A binder at this site had to cover a largely helical patch of leucine and aromatic side chains while accommodating the glutamates, aspartate and histidines among them. Burying nonpolar surface is generally favorable, but charged groups that lose their water need suitable partners in return. The target was a commelinid protein annotated as angiotensin-converting enzyme 2, possibly a single domain of it, and the binder was a 112-residue nanobody (VHH). All complexes were modeled, and all binding outcomes were predicted from them rather than measured.

Target sequence: MGESSSASYIRMVQHLIEQCLLFHMSKDECIEALSKHANIKPVITSTVWKELEKENKEFFRAYMKDQEEKALEMEAMERIQKMLAEYAAKDPDNED

Starting nanobody: EVQLVESGGGLVQAGGSLRLSCVASGIDVRFKALAWYRQPPGNERDWVATILPLRIEYADSVKGRFTVSRDNAKNTLYLQMNSLEPEDTATYYCWDYQRKIWGQGTLVTVSS

Backbone model:
Amino acid sequence: MGESSSASYIRMVQHLIEQCLLFHMSKDECIEALSKHANIKPVITSTVWKELEKENKEFFRAYMKDQEEKALEMEAMERIQKMLAEYAAKDPDNED
Amino acid sequence: EVQLVESGGGLVQAGGSLRLSCVASGIDVRFKALAWYRQPPGNERDWVATILPLRIEYADSVKGRFTVSRDNAKNTLYLQMNSLEPEDTATYYCWDYQRKIWGQGTLVTVSS
Repeated sequence: MGESSSASYIRMVQHLIEQCLLFHMSKDECIEALSKHANIKPVITSTVWKELEKENKEFFRAYMKDQEEKALEMEAMERIQKMLAEYAAKDPDNED
Repeated sequence: EVQLVESGGGLVQAGGSLRLSCVASGIDVRFKALAWYRQPPGNERDWVATILPLRIEYADSVKGRFTVSRDNAKNTLYLQMNSLEPEDTATYYCWDYQRKIWGQGTLVTVSS
């Protein structure tokens, strides 16, 4: 009971966002997840996320860069797998 | 595979300082929930500190004396221990909350 109901609510939202970060979720994924599973309005999550970014610029810069790099790597892997599947489908015999 | 390897333990006199390392592989220490624990001889493991992406928490018994940090280039978690007391004698372990793995530990002995 050492803080107001509003401050306690914001702290809860901050902790939930921190959990989303541990699972490598984007801002949009986090907003959607908290809305769907915790009944938190998107505007609240977005506002708290923005304040966390402001207070932790170096972390969020690194976090967003890491997510972009992993997305690019996944896209590249998907293209390679598709190419290999097409090659195997054209010539599946032992003449490979 | 994920591994945590602690090092830097040794014998130190009361009032002294020591820095422990936990080198991680298979995870990125910037984005993980990691912790330091310690196990005094003949006792259970006690929580020392937790490092999260956006904050660090310490046990009351070590506040002001111990500091946790990361070296992102080396993918390493550090525990800087100052003003050591004989009661700090323990095997120190690194813990990964998400993978639920321990390192092998590093022994710290603080003599009076």

Residues were numbered sequentially along each chain, without an antibody numbering scheme. The starting nanobody met the target through D28, F31, K32 and A33 in CDR1, P53, L54 and R55 in CDR2, and Q98 in CDR3. Each trial made substitutions in the current lead, initially this nanobody, and was compared with it.

In trial 1, the predicted effect of F31Y was to reduce binding greatly. Binder F31 had rested against target H24, F59, A62, Y63 and D66, whereas the variant could not be placed with confidence. Tyrosine adds only a hydroxyl, which suggested that extra length or polarity at the ring's tip was costly.

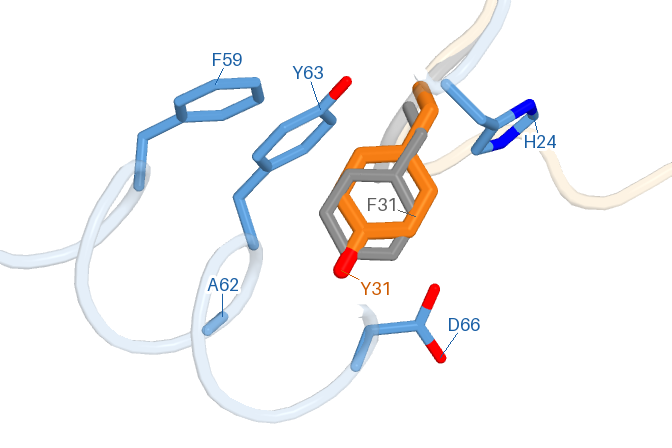
F31Y is shown with the old side chain in gray, the new one in orange, and target H24, F59, A62, Y63 and D66 in blue. Each close-up shows one of several predicted models, with close polar atoms joined by dashes; the discussion ignores those that don't recur across predictions.

In trial 2, the F31R variant was predicted to engage the target far less strongly than the current lead did. Arginine might in principle have paired with target D66, but no reliable complex emerged. A flexible, charged chain was probably a poor replacement for a phenyl ring beside target F59 and Y63.

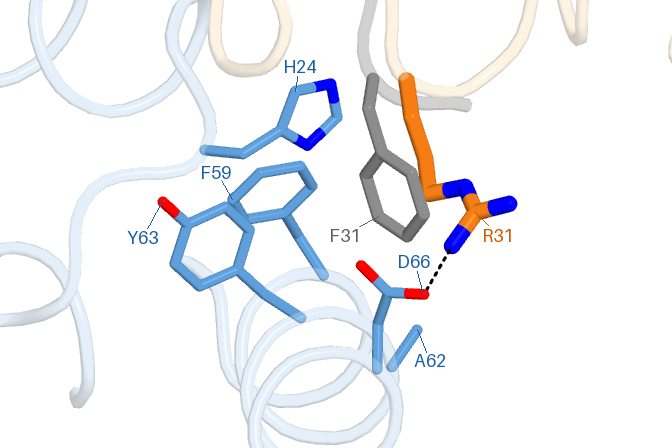
F31R is shown with target H24, F59, A62, Y63 and D66.

Trial 3 combined A33R and R55P, and the computed verdict was strongly detrimental. Binder A33 had touched target L22, and binder R55 had formed a salt bridge with target E18. The variant had no dependable placement. Crowding at position 33, loss of the charge pair, or proline's constraint on CDR2 could each have been responsible.

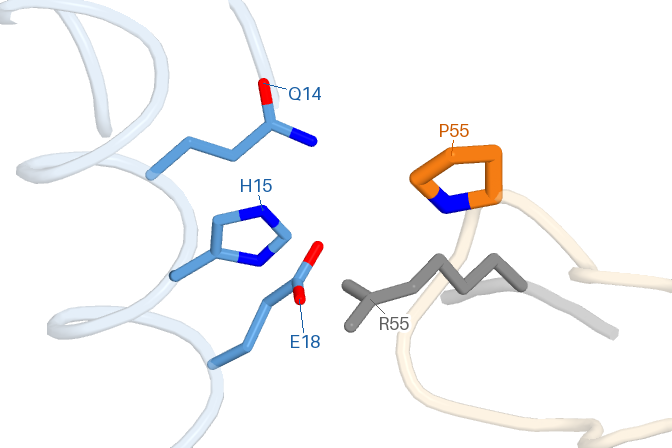
R55P is shown with target Q14, H15 and E18.

In trial 4, F31L sharply lowered predicted binding. Leucine kept the position hydrophobic, yet the model gave no trustworthy counterpart to the ring's contacts with target F59, Y63 and their neighbors. Hydrophobicity alone therefore seemed insufficient, and the ring's size and flatness probably mattered.

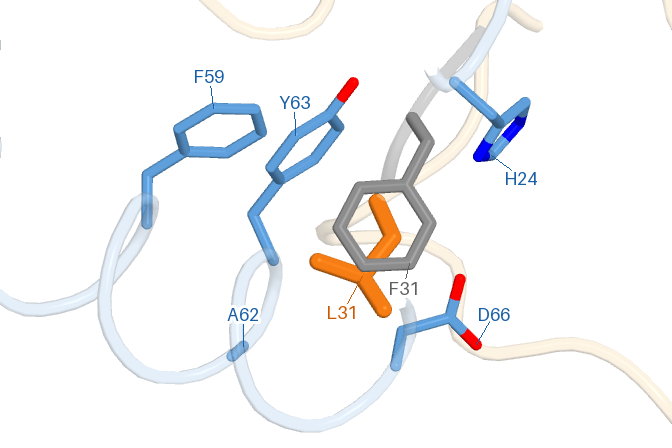
F31L is shown among target H24, F59, A62, Y63 and D66.

In trial 5, the variant carrying F31N and L54Y was expected to bind much more weakly than the current lead. Binder L54 had nestled among target E18, L21, L52, N56, F59 and F60. Enlarging it while making position 31 small and polar altered both main packing groups, and the binding mode became uncertain. Their separate effects could not be resolved.

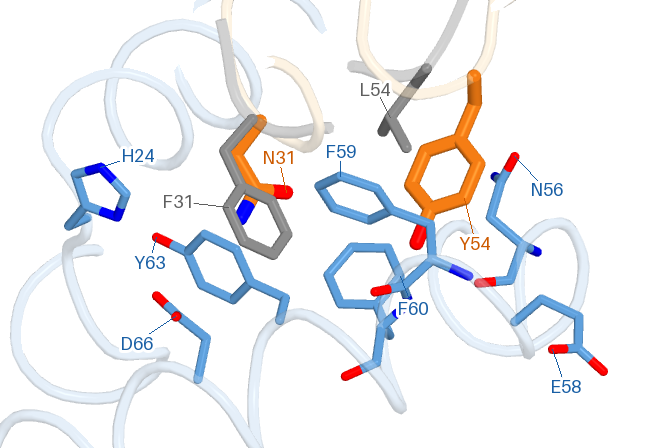
L54Y and F31N are shown with the variant laid onto the earlier design's pose, beside target H24, N56, E58, F59, F60, Y63 and D66.

Trial 6 paired R30Y with F31L, which was predicted to be highly detrimental. Binder R30, in CDR1, had only grazed target F59, A62 and D66, and the variant yielded no convincing complex. Since F31L had been damaging alone, the trial showed only that an aromatic ring next door did not rescue it.

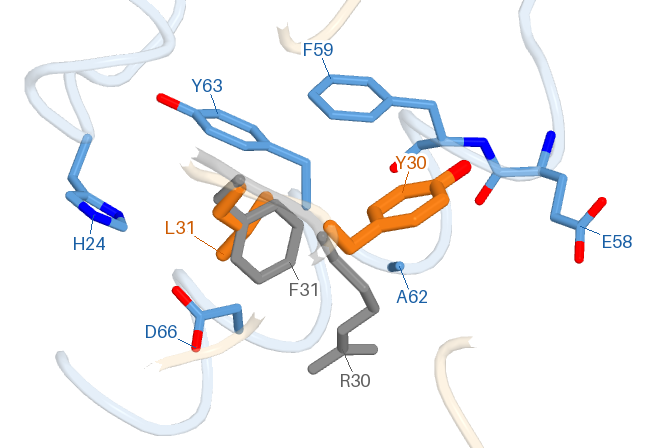
F31L and R30Y are shown with target H24, E58, F59, A62, Y63 and D66.

In trial 7, D28K and Y97V together improved predicted binding, and both were carried forward in the new lead. Binder D28 had held a negative charge close to target D66, whereas K28 formed a salt bridge with it. Binder R55 also gained packing against target H15. Position 97, in CDR3, made no persistent target contact as either residue. Turning repulsion into attraction was the likeliest explanation, although neither substitution was tested alone.

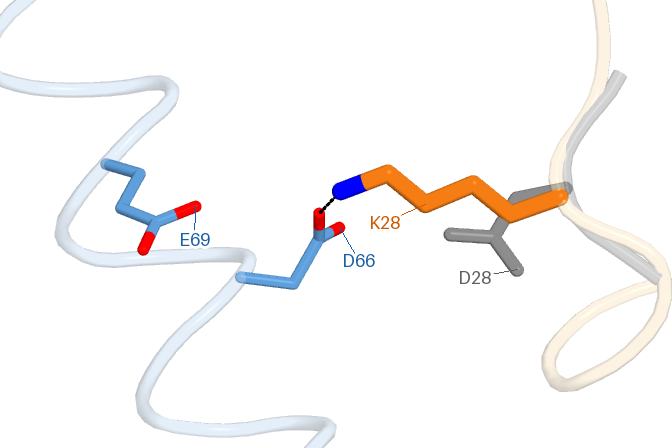
D28K is shown with target D66 and E69.

In trial 8, the variant with F31L and L54V was modeled as engaging far less strongly than the current lead. In that lead, binder F31 lay against target F59, A62, Y63 and D66, and binder L54 against target E18, L21, N56 and F59. The variant could not be positioned reliably. Valine's shorter reach may have contributed, but F31L could have accounted for the loss by itself.

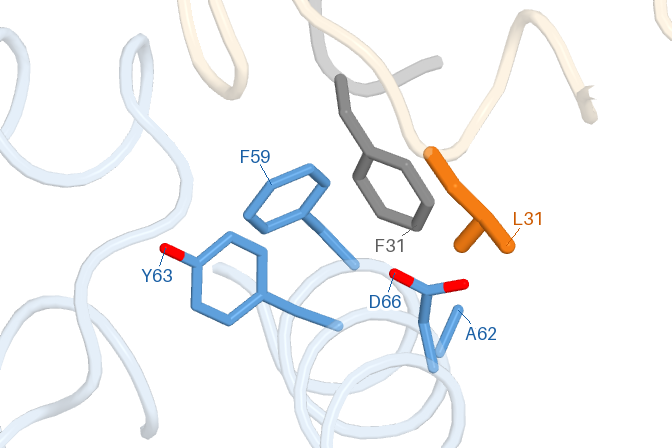
F31L is shown with target F59, A62, Y63 and D66.

Trial 9 introduced A33Y and R55Y, with a computed verdict of severely detrimental. Tyrosine could not reproduce the salt bridge from binder R55 to target E18, and a ring at position 33 may not have fitted where alanine met target L22. With no credible complex, these explanations remained open.

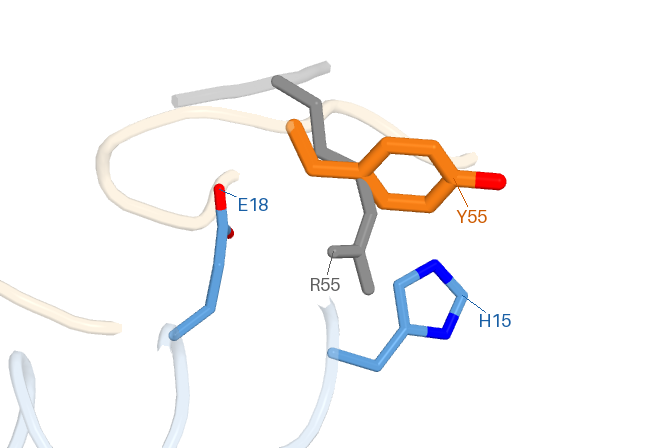
R55Y is shown beside target H15 and E18.

In trial 10, the effect of L54Y alone was a large fall in predicted binding. The leucine's contacts with target E18, L21, N56 and F59 gave way to an ill-defined arrangement. This part of the target probably suited a compact aliphatic group better than a long ring with a polar tip.

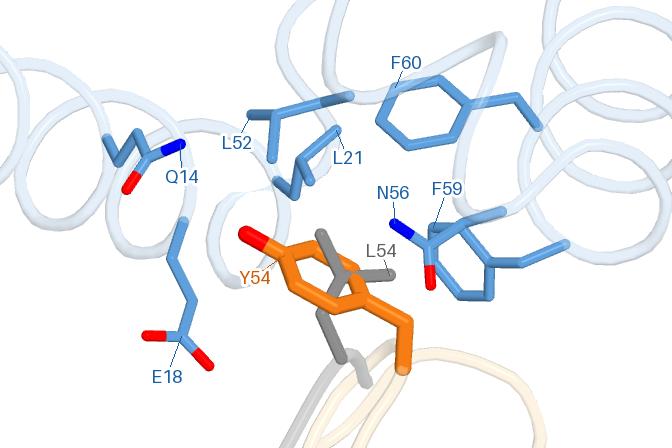
L54Y is shown with target Q14, E18, L21, L52, N56, F59 and F60.

In trial 11, the F31M variant was predicted to hold the target much less tightly than the current lead did. Methionine still reached target A62, Y63 and D66 and also touched H24, but it lost F59. Binder R55 no longer packed against target H15. A flexible chain could thus occupy the site, apparently without replacing the ring's fit against target F59.

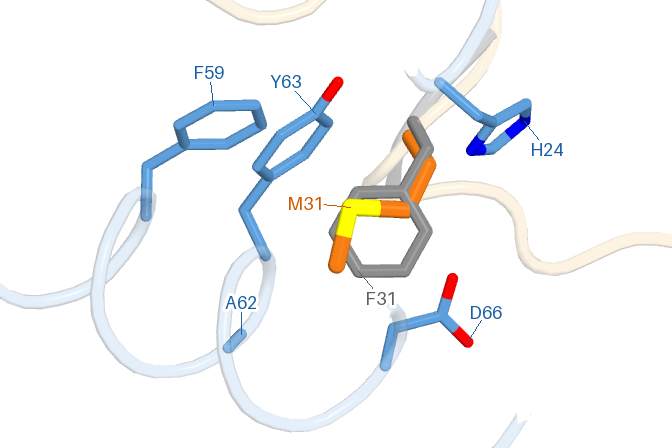
F31M is shown with target H24, F59, A62, Y63 and D66.

Trial 12 joined F31Y to P53Q, and the prediction was strongly unfavorable. Binder P53 had lain against target L22 and F59, and the variant found no well-defined position. Glutamine may have loosened CDR2 and put an amide on nonpolar surface, but its effect was confounded with that of F31Y.

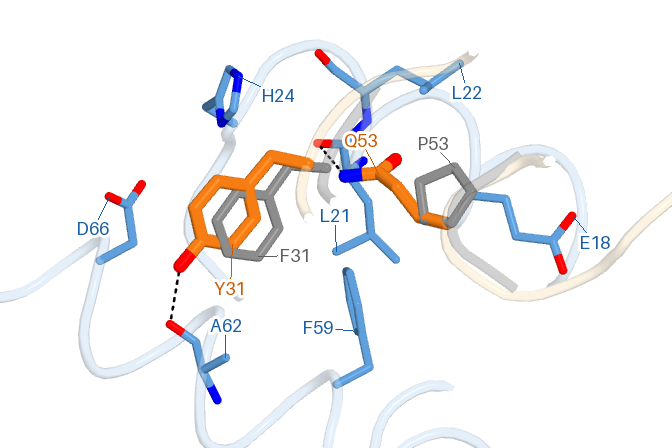
F31Y and P53Q are shown with target E18, L21, L22, H24, F59, A62 and D66.

In trial 13, A33L with Q98M greatly reduced predicted binding. Both original binder residues had contacted target L22, and Q98 had also hydrogen-bonded to its backbone. The variant's placement was unresolved. Methionine lacks the glutamine amide, and leucine may have been too bulky at position 33, where every enlargement had accompanied a loss, though always alongside another substitution.

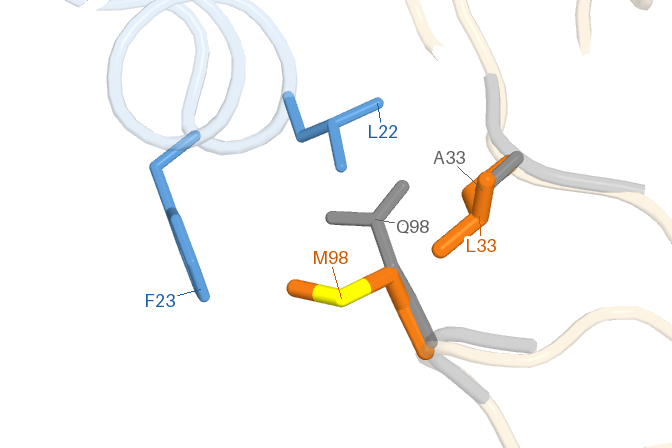
Q98M and A33L are shown with the variant laid onto the earlier design's pose, beside target L22 and F23.

In trial 14, F31Y was repeated in the K28 and V97 background, and the variant was predicted to engage less strongly than the current lead did. This time the tyrosine could be placed, packing against target F59, Y63 and D66 and hydrogen-bonding to D66 and the backbone of A62. Packing against target A62 was lost. The new bonds plausibly did not repay that loss and the cost of stripping water from the hydroxyl.

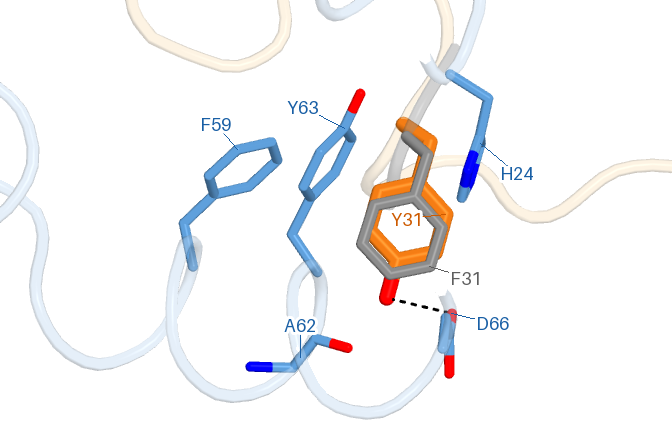
F31Y is shown beside target H24, F59, A62, Y63 and D66.

Trial 15 tested K32S, and the computed verdict was beneficial, so the variant became the current lead. Binder K32 had hydrogen-bonded to target H24 in the starting design, but by this stage it only brushed target L22, as did the serine. The local contacts therefore did not explain the gain. Elsewhere, binder R30 acquired a salt bridge with target E58, suggesting that the smaller residue let CDR1 settle differently.

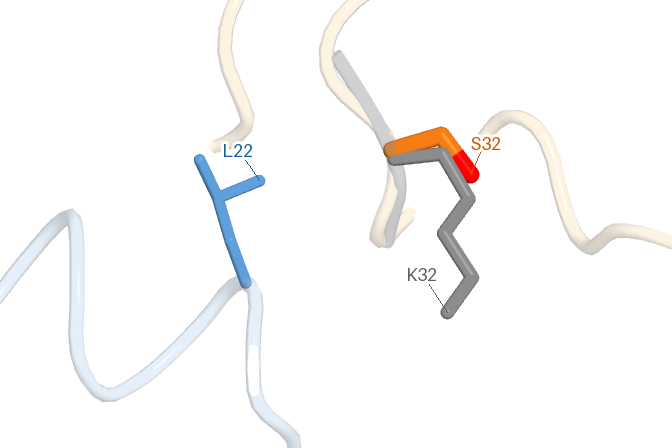
K32S is shown with target L22.

In trial 16, R55N did essentially nothing to predicted binding and was not carried forward. Binder R55 had packed against target H15 and E18, with a hydrogen bond to the former and a salt bridge to the latter. Asparagine instead hydrogen-bonded to target E18 through both side chain and backbone. Binder L52 and P53 gained packing against that glutamate, and the backbone of binder L54 hydrogen-bonded to it, while the bridge from binder R30 to target E58 disappeared. These gains and losses appeared to cancel.

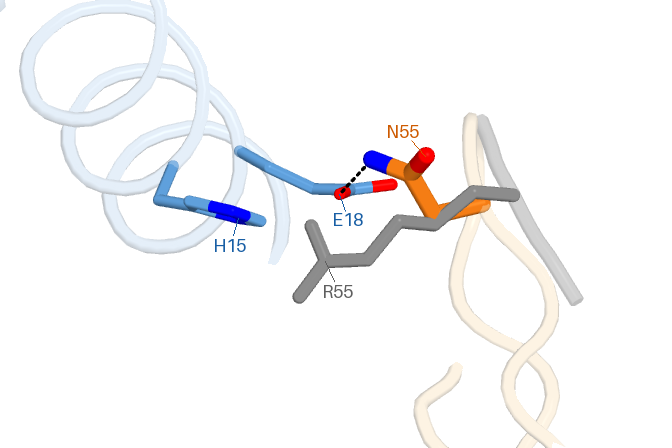
R55N is shown with target H15 and E18.

The best design overall came from trial 15 and carried D28K, K32S and Y97V. It was predicted to bind far better than the starting nanobody, with moderate confidence in the modeled interface.

Final nanobody: EVQLVESGGGLVQAGGSLRLSCVASGIKVRFSALAWYRQPPGNERDWVATILPLRIEYADSVKGRFTVSRDNAKNTLYLQMNSLEPEDTATYYCWDVQRKIWGQGTLVTVSS

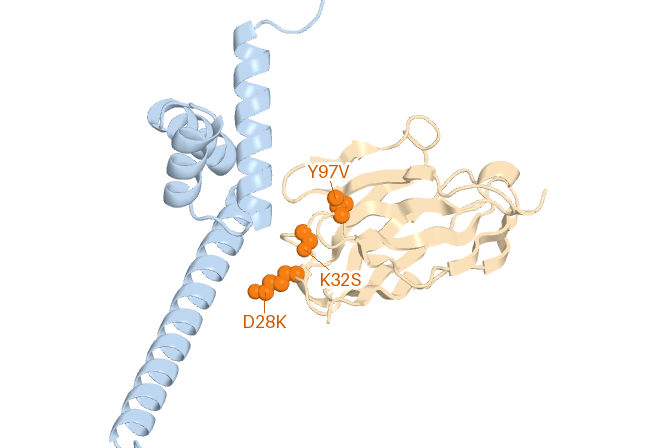
The whole final complex is shown with the target in pale blue, the binder in pale orange, and side chains differing from the start as orange spheres.

Overall, the predictions favored a closely fitted nonpolar center, with binder F31, P53 and L54 converging on target F59. Position 31 called for phenylalanine, since tyrosine, arginine, leucine and methionine each fared worse as single substitutions, even when new hydrogen bonds formed. Leucine was clearly preferred to tyrosine at position 54. Around target L22, the predictions supported keeping the binder's small A33, rigid P53 and hydrogen-bonding Q98, although these were changed only in combinations.

At the acidic rim, the predictions favored complementary partners: binder K28 for target D66, binder R30 for target E58, and either arginine or a hydrogen-bonding asparagine at binder position 55 for target E18. Serine was preferred to lysine at position 32, perhaps indirectly, while the contribution of binder V97 remained unknown. They argued against replacing the phenylalanine or enlarging the central leucine and, more tentatively, against adding bulk at position 33 or placing a negative charge beside target D66.